Designing a small helical binder for Grainyhead-like protein 2

How does a binder cover greasy aromatic rings while also satisfying the charged side chains and exposed backbone around them? That is the problem posed by a loop-rich site on the Grh/CP2 DNA-binding domain of human Grainyhead-like protein 2 homolog.

The target sequence is: SSGTFQYTLEATKSLRQKQGEGPMTYLNKGQFYAITLSETGDNKCFRHPISKVRSVVMVVFSEDKNRDEQLKYWKYWHSRQHTAKQRVLDIADYKESFNTIGNIEEIAYNAVSFTWDVNEEAKIFITVNCLSTDFSSQKGVKGLPLMIQIDTYSYNNRSNKPIHRAYCQIKVFCDKGAERKIRDEERKQNRKKGKGQASQTQCNSSSDGKLAAIPLQKKSDITYFKTMPDLHSQPVLFI

The starting binder, 63 residues with two helices facing the site, is: SEYSREMYEANEEFRRQLNAVKDEAEANGGGEEAIKKARAEVEAAHKSFLERVAAIFEKHEDE

Modelled complex:
């Protein structure tokens, strides 16, 4: 049977995630972030007839936007860029790398395609080159929700339907705004819990798990993409 | 801005390091040991990149 695909994004995770919604991750525009792709699970007893898959990583708007509406937002954003060549999504490795990731292709301004071997973990590094606020004027004062969607296809079967689809929500900030946003959320969370003055005298008890050490340990957050059940809708590609 | 320039330079050095790892793995024949070494070097490059980004954030803390 098919295994279980799992994708992660190594970036600062929002503290306000709600149950039933996909994860939310804060990114800084133009910074590289690691996405790791793997297949785990229940295929251990059988050799798969294929070990190679093709994944498409894309930046799209949240589920409330139909294809034509999303393309209008991308065309608006694109018309405001300094060059017509500006991409929404970039990947750091533009060439094949040692049999684990191959056939890298920028198939749309907002999407990158590549193949990988499901028997080995694949890792790519991407940047997102638009701000969530770049779309505020079209929807009032709030920016439109963005997400990273990953569609994975069987390499040997040329189906137009992915075998797996998953997403995580993102907000993209200018400069180091992601870190500032997380600090604001930490401060609000601590205030709401009535956790006023954490101990401030234990300066030499660095590893005892005191409250002062917790905020400094947030730099390695990982977000797990959430599986989407709808595999029939077409991905939104800005070509 | 100086922040944007420093981040751009950090990104470009990271790209260069990734490409160098690929070139070395190909030069070594692309076997299992070369791939294993390449993965370790990618992890090292990524760690170095994160440290550089953290230093840039610290330098511009007041912005």
């Amino acid at each position: 049977s098919s295994g279980t695909f799992q994708y992660t994004l190594e970036a600062t995770k929002s503290l306000r995630q709600k149950q039933g919604e996909g994860p939310m991750t804060y990114l800084n525009k133009g910074q590289f972030y690691a996405i790791t792709l793997s297949e785990t699970g229940d295929n251990k007893c059988f050799r798969h007839p294929i070990s190679k898959v093709r994944s498409v990583v894309m930046v799209v708007f949240s589920e409330d936007k139909n294809r034509d509406e999303q393309l209008k937002y991308w065309k608006y954003w694109h018309s405001r860029q300094h060059t017509a060549k500006q991409r929404v999504l970039d990947i750091a490795d533009y060439k094949e790398s040692f049999n684990t990731i191959g056939n890298i292709e920028e198939i749309a301004y907002n999407a990158v395609s590549f193949t990988w071997d499901v028997n080995e973990e694949a890792k790519i590094f991407i940047t997102v080159n638009c701000l969530s606020t770049d779309f505020s004027s079209q929807k009032g004062v709030k920016g439109l929700p963005l997400m990273i969607q990953i569609d994975t296809y069987s390499y040997n079967n040329r189906s137009n339907k992915p075998i797996h689809r998953a997403y995580c929500q993102i907000k993209v900030f200018c400069d180091k705004g992601a870190e500032r946003k997380i600090r604001d959320e930490e401060r609000k969370q601590n205030r709401k819990k009535g956790k006023g003055q954490a101990s401030q005298t234990q300066c030499n008890s660095s590893s005892d798990g005191k409250l002062a050490a917790i905020p400094l340990q947030k730099k390695s957050d990982i977000t797990y993409f959430k599986t989407m059940p709808d595999l029939h809708s077409q991905p939104v590609l800005f070509i | 801005s100086e922040y944007s320039r420093e981040m751009y330079e950090a990104n470009e050095e990271f790209r260069r390091q990734l490409n160098a790892v690929k070139d070395e793995a190909e030069a070594n024949g692309g076997g299992e040991e070369a791939i294993k070494k390449a993965r370790a070097e990618v992890e090292a490059a990524h760690k170095s990149f994160l440290e550089r980004v953290a230093a840039i954030f610290e330098k511009h803390e007041d912005e």

All structures and binding effects here are computed, so however reasonable they look, none is a measurement. Each trial edits the best binder so far, called the parent.

The first trial is Y3->D/L18->Y/H46->W/L50->D. Binder Y3 lies against target D175 and K176, binder L18 and H46 rest on target F125, and binder L50 grazes target E10. Will the target be bound less tightly? Yes, far less tightly, by prediction, and the parent stays. No reliable pose emerges, so contacts cannot explain the loss.

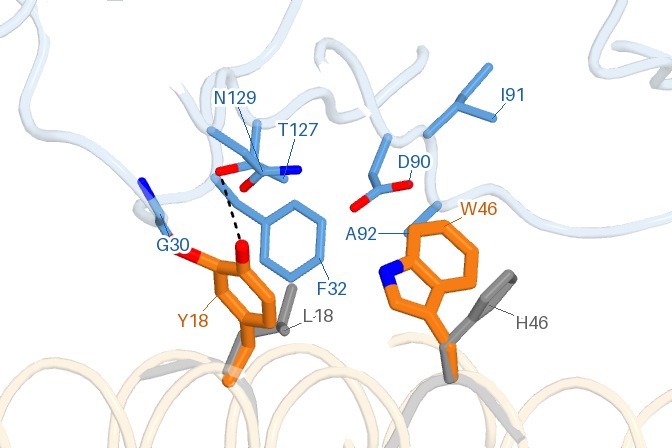
L18->Y and H46->W near target F32, I91 and A92, with the parent overlaid on the new pose, old side chains gray, new ones orange and target residues blue. These views use one predicted model apiece and draw its polar contacts as dashes; the description keeps to bonds found in a majority of the models.

Next comes M7->T/H46->L/F49->L/L50->R, at positions touching target Q31, F125, F32 and, faintly, E10, respectively. Would binding remain the same? No, it is predicted to decrease, and the edits are dropped. Binder R50 gains a salt bridge to target E10, and binder L46 still meets target F125, but binder T7 and L49 hardly reach their former partners. The smaller side chains probably leave target Q31 and F32 poorly covered.

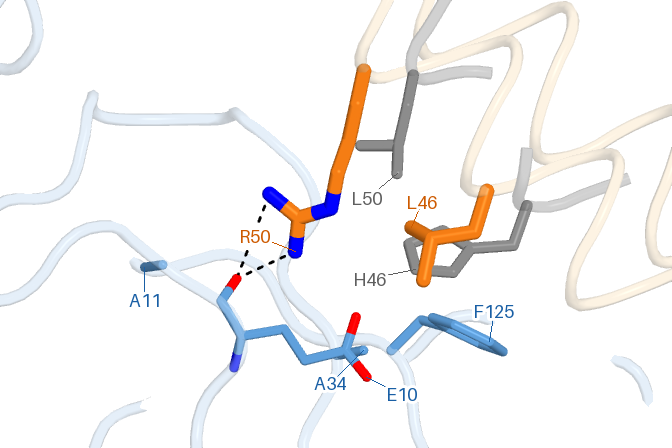
H46->L and L50->R with target E10 and F125.

Binder R15 touches target F32 and hydrogen-bonds to the backbone of target I91. Binder H46 meets target F125, and the backbone of binder H60 bonds to target K176. Would R15->K/H46->S/H60->F be expected to raise or lower binding? Lower it greatly, by prediction, so the parent stands. Without a dependable pose, the cause remains open.

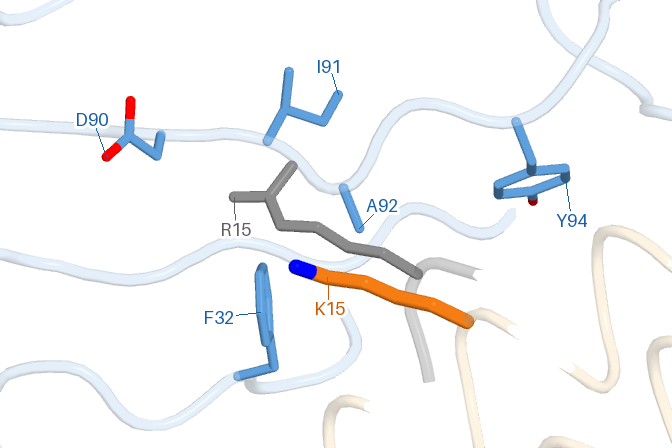
R15->K with target F32, I91 and A92.

Now consider M7->F/E43->D/F57->Y. Binder M7 touches target Q31, binder E43 has no steady partner, and binder F57 lies on target K176 and E179. Will the target be held less tightly? No, more tightly in the prediction, and this becomes the parent. Binder F7 covers target G30 and Q31, and binder D43 forms a salt bridge with target K123. Binder Y57 hydrogen-bonds to target Q31 and the backbone of target D175. Tyrosine plausibly suits this polar patch by adding a hydroxyl to the ring, though any of the three edits may contribute.

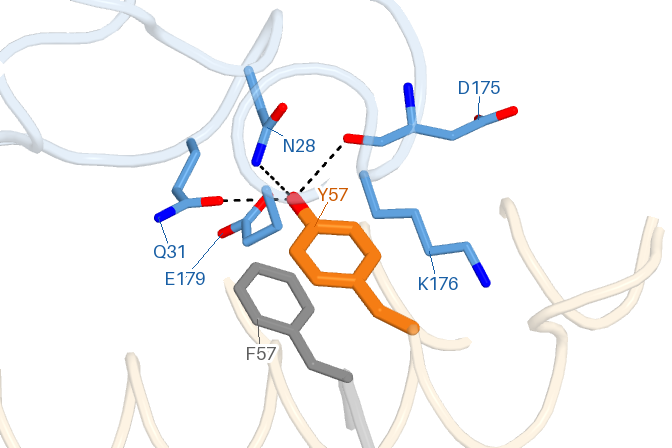
F57->Y with target N28, Q31, D175 and K176.

In this parent, binder Y3 hydrogen-bonds to target D175, binder N19 touches target Y94, and binder H46 meets target F125 while bonding to the backbone of target F32. With Y3->K/N19->H/H46->L, would binding stay the same? No, predicted binding falls steeply, and the edits are discarded. Leucine cannot make histidine's hydrogen bond, but the pose is too uncertain to confirm that explanation.

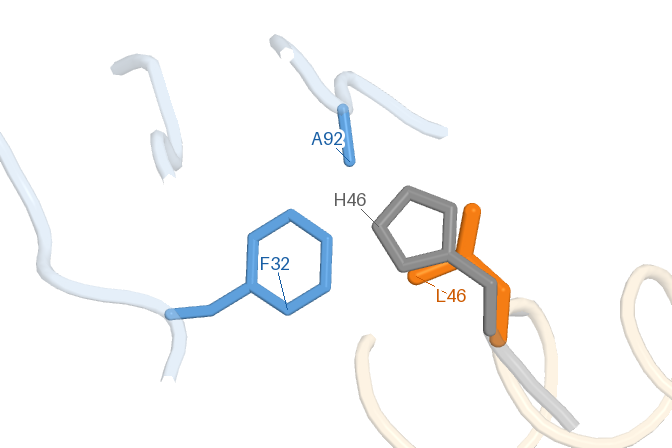
H46->L near target F32 and A92, with the parent overlaid on the new pose.

Take R15->K/R39->K/H46->A/F49->Y. Binder R15 contacts target F32, I91 and A92, and binder R39 pairs with target E120. Binder H46 bonds to the backbone of target F32, and binder F49 covers target Q31 and F32. Should binding rise or fall? It is predicted to rise slightly, making this the parent. Binder Y49 now supplies the bond to target F32, while binder A46 touches target F125. Binder K39 keeps the salt bridge, and binder K15 retains only target F32. Handing the backbone bond to tyrosine may be what makes histidine dispensable.

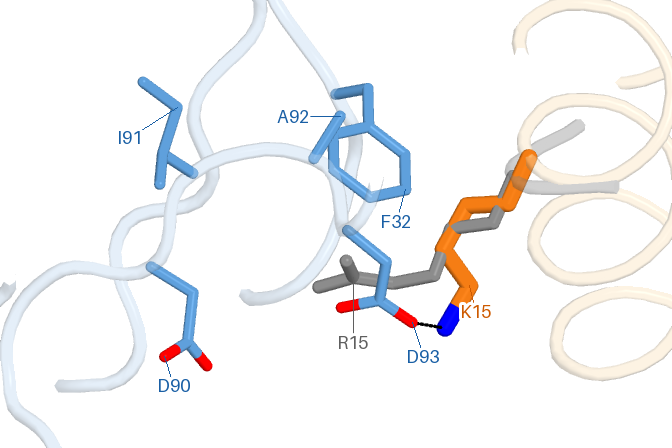
R15->K with target F32, I91, A92 and D93.

Binder L18 sits against target Y94 and F125. Will the target be bound less tightly after L18->F alone? Yes, modelled binding weakens, so leucine stays. The ring keeps target F125 but trades target Y94 for A92 and D93. Leucine's shape probably fits better between the two aromatic residues.

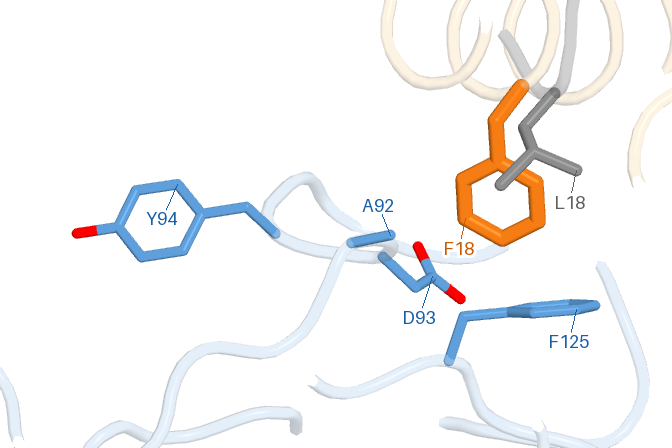
L18->F with target A92, D93, Y94 and F125.

Binder V42 also rests on target F125. If V42->I were the only difference, would binding remain the same? Yes, it is predicted to be about the same, and valine is kept. Isoleucine additionally reaches target Y94, suggesting room for another carbon but little reward for it.

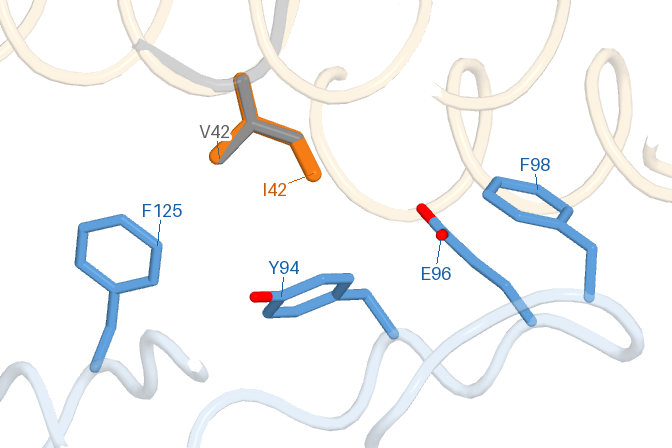
V42->I with target Y94, F98 and F125.

The next trial is F7->K/N11->T/I35->M/K39->Y. Binder F7 covers target G30 and Q31, binder N11 bonds to the backbone of target G30, binder I35 touches target F98, and binder K39 pairs with target E120. Would this raise or lower binding? It is expected to lower it sharply, leaving the parent in place. Binder M35 and Y39 reach target N99, and binder K7 bonds to the backbone of target D175. Losing the contacts with target G30 and E120 likely outweighs those gains.

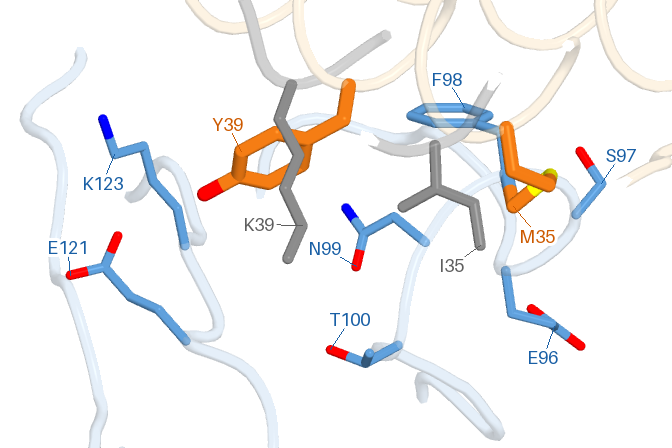
I35->M and K39->Y with target S97, F98 and N99.

Binder K15 and Y49 both touch target F32, the tyrosine also bonding to its backbone. Binder Y57 hydrogen-bonds to target N28 and Q31 and lies on target K176 and E179. Will K15->R/Y49->F/Y57->R loosen binding? Yes, greatly, by prediction, and the parent is retained. Binder R57 forms a salt bridge with target E179, but the pose shifts and both tyrosines' hydrogen bonds vanish. The new charge pair apparently cannot compensate.

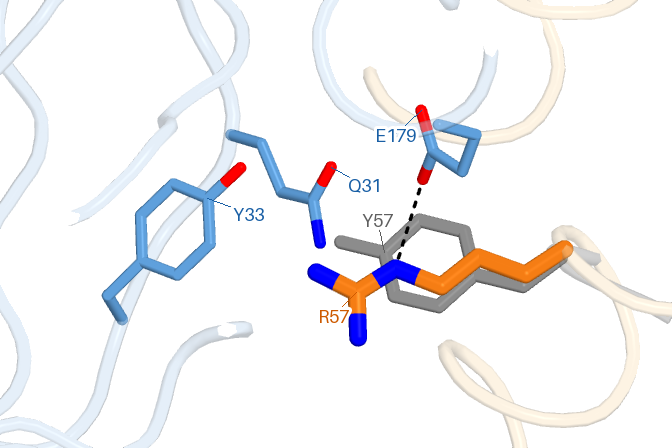
Y57->R near target Q31, Y33 and E179, with the parent overlaid on the new pose.

Binder K22 only brushes target K95 and F98, binder V42 rests on target F125, and binder Y57 bonds to target N28 and Q31. With K22->N/V42->W/Y57->G, would binding hold steady? No, predicted binding is much weaker, so the parent stays. Binder N22 gains target Y94 and a bond to the backbone of target K95, but binder W42 leaves target F125 for T100, and binder G57 scarcely meets target K176. Tryptophan may be too bulky here, and glycine has no side chain to replace tyrosine's contacts.

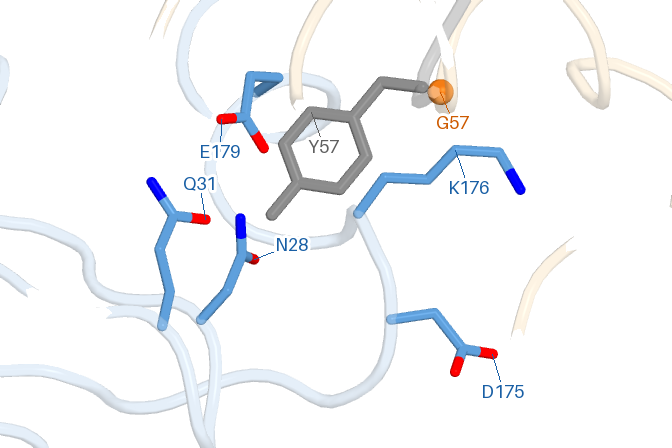
Y57->G with target N28, Q31, K176 and E179.

K15->R/Y49->F/Y57->F restores three starting residues. In the parent, binder K15 and Y49 contact target F32, and binder Y57 bonds to target N28 and Q31. Would binding go up or down? It is computed to drop steeply, and the edits are set aside. Binder F49 and F57 touch the residues that the tyrosine rings covered, but make no hydrogen bonds. This points to the hydroxyls, without separating them from each other or from the edit at binder position 15.

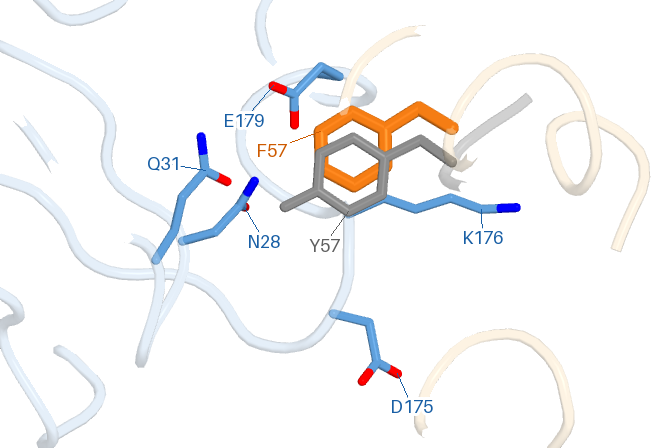
Y57->F with target N28, Q31, K176 and E179.

Consider K22->L/D43->Q/Y57->E. Binder K22 grazes target K95 and F98, binder D43 pairs with target K123, and binder Y57 contacts target N28, Q31, K176 and E179. Will the target be bound less tightly? Yes, far less tightly in the prediction, and the parent stands. Binder L22 settles on target Y94 and K95, but binder Q43 loses the salt bridge, and binder E57 sits close to target E179. Repulsion between those acids probably adds to the cost of the missing bonds.

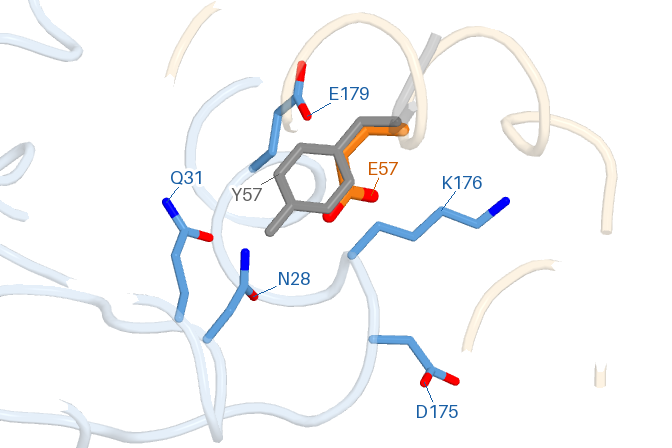
Y57->E with target N28, Q31, K176 and E179.

Binder Y3 lies on target D175, binder F7 on target G30 and Q31, and binder I35 on target F98. If Y3->H/F7->H/I35->V were the only difference, would binding remain the same? No, it is predicted to decrease, and the edits are dropped. Binder H3 and V35 keep their partners, but binder H7 loses target G30, and a salt bridge from binder E61 to target R183 disappears. The smaller side chains may cover the site less fully.

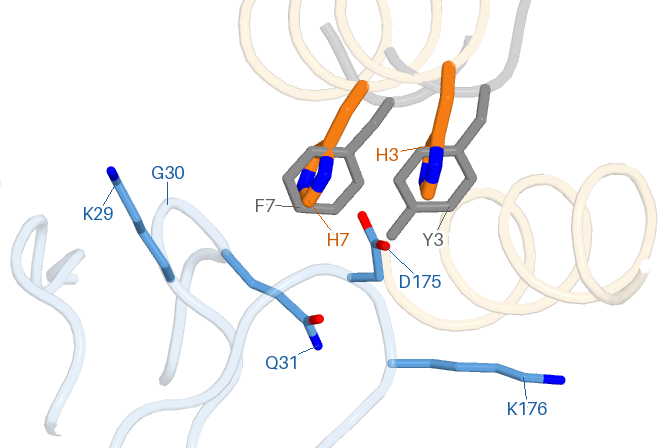
F7->H and Y3->H with target G30, Q31 and D175.

Binder K22 makes only glancing contact with target K95 and F98. Would K22->D be expected to raise or lower binding? Raise it slightly, by prediction, and this becomes the parent. Binder D22 rests against target Y94 and K95, hydrogen-bonding to target S97 and the backbone of target K95. A short, negative hydrogen-bond acceptor likely suits this loop better than a second positive charge beside the target's lysine.

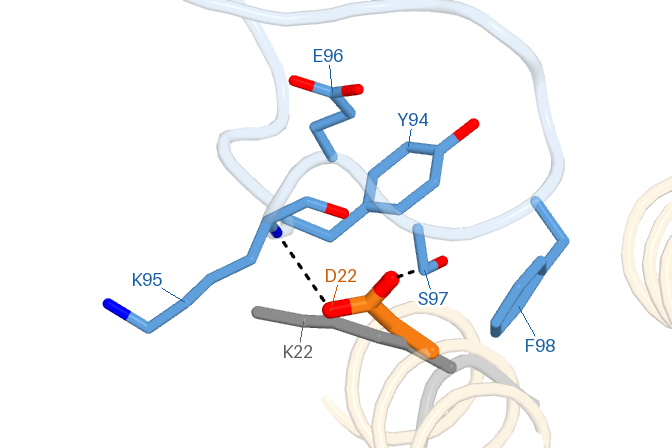
K22->D with target Y94, K95 and S97.

This design is the best overall, predicted to bind far better than the start, with a confidently modelled interface. It carries M7->F/R15->K/K22->D/R39->K/E43->D/H46->A/F49->Y/F57->Y.

Its sequence is: SEYSREFYEANEEFKRQLNAVDDEAEANGGGEEAIKKAKAEVDAAAKSYLERVAAIYEKHEDE

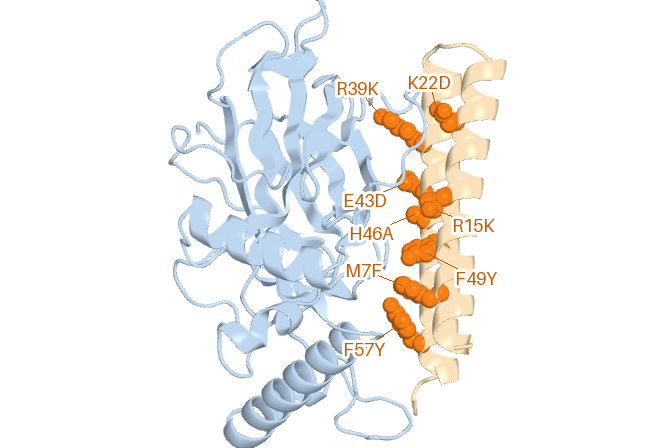
The whole final complex, with the target pale blue, the binder pale orange and the side chains that differ from the start as orange spheres.

What, then, does this target want? The predictions favor a greasy core of binder F14, L18, V42 and A46 against target F32, Y94 and F125, flanked by binder F7 over target G30 and Q31 and binder I35 on target F98. They favor tyrosines at binder positions 49 and 57, whose hydroxyls can reach the backbone of target F32 and target N28 and Q31, respectively. Around these, they favor matched polar partners: binder N11 for the backbone of target G30, binder D22 for target K95 and S97, binder K39 for target E120, and binder D43 for target K123.

They disfavor phenylalanine at binder position 18. Judging only from combined edits, they also disfavor tryptophan at binder position 42 or 46, polar residues at binder position 7, breaking either salt bridge, and replacing binder Y49 or Y57.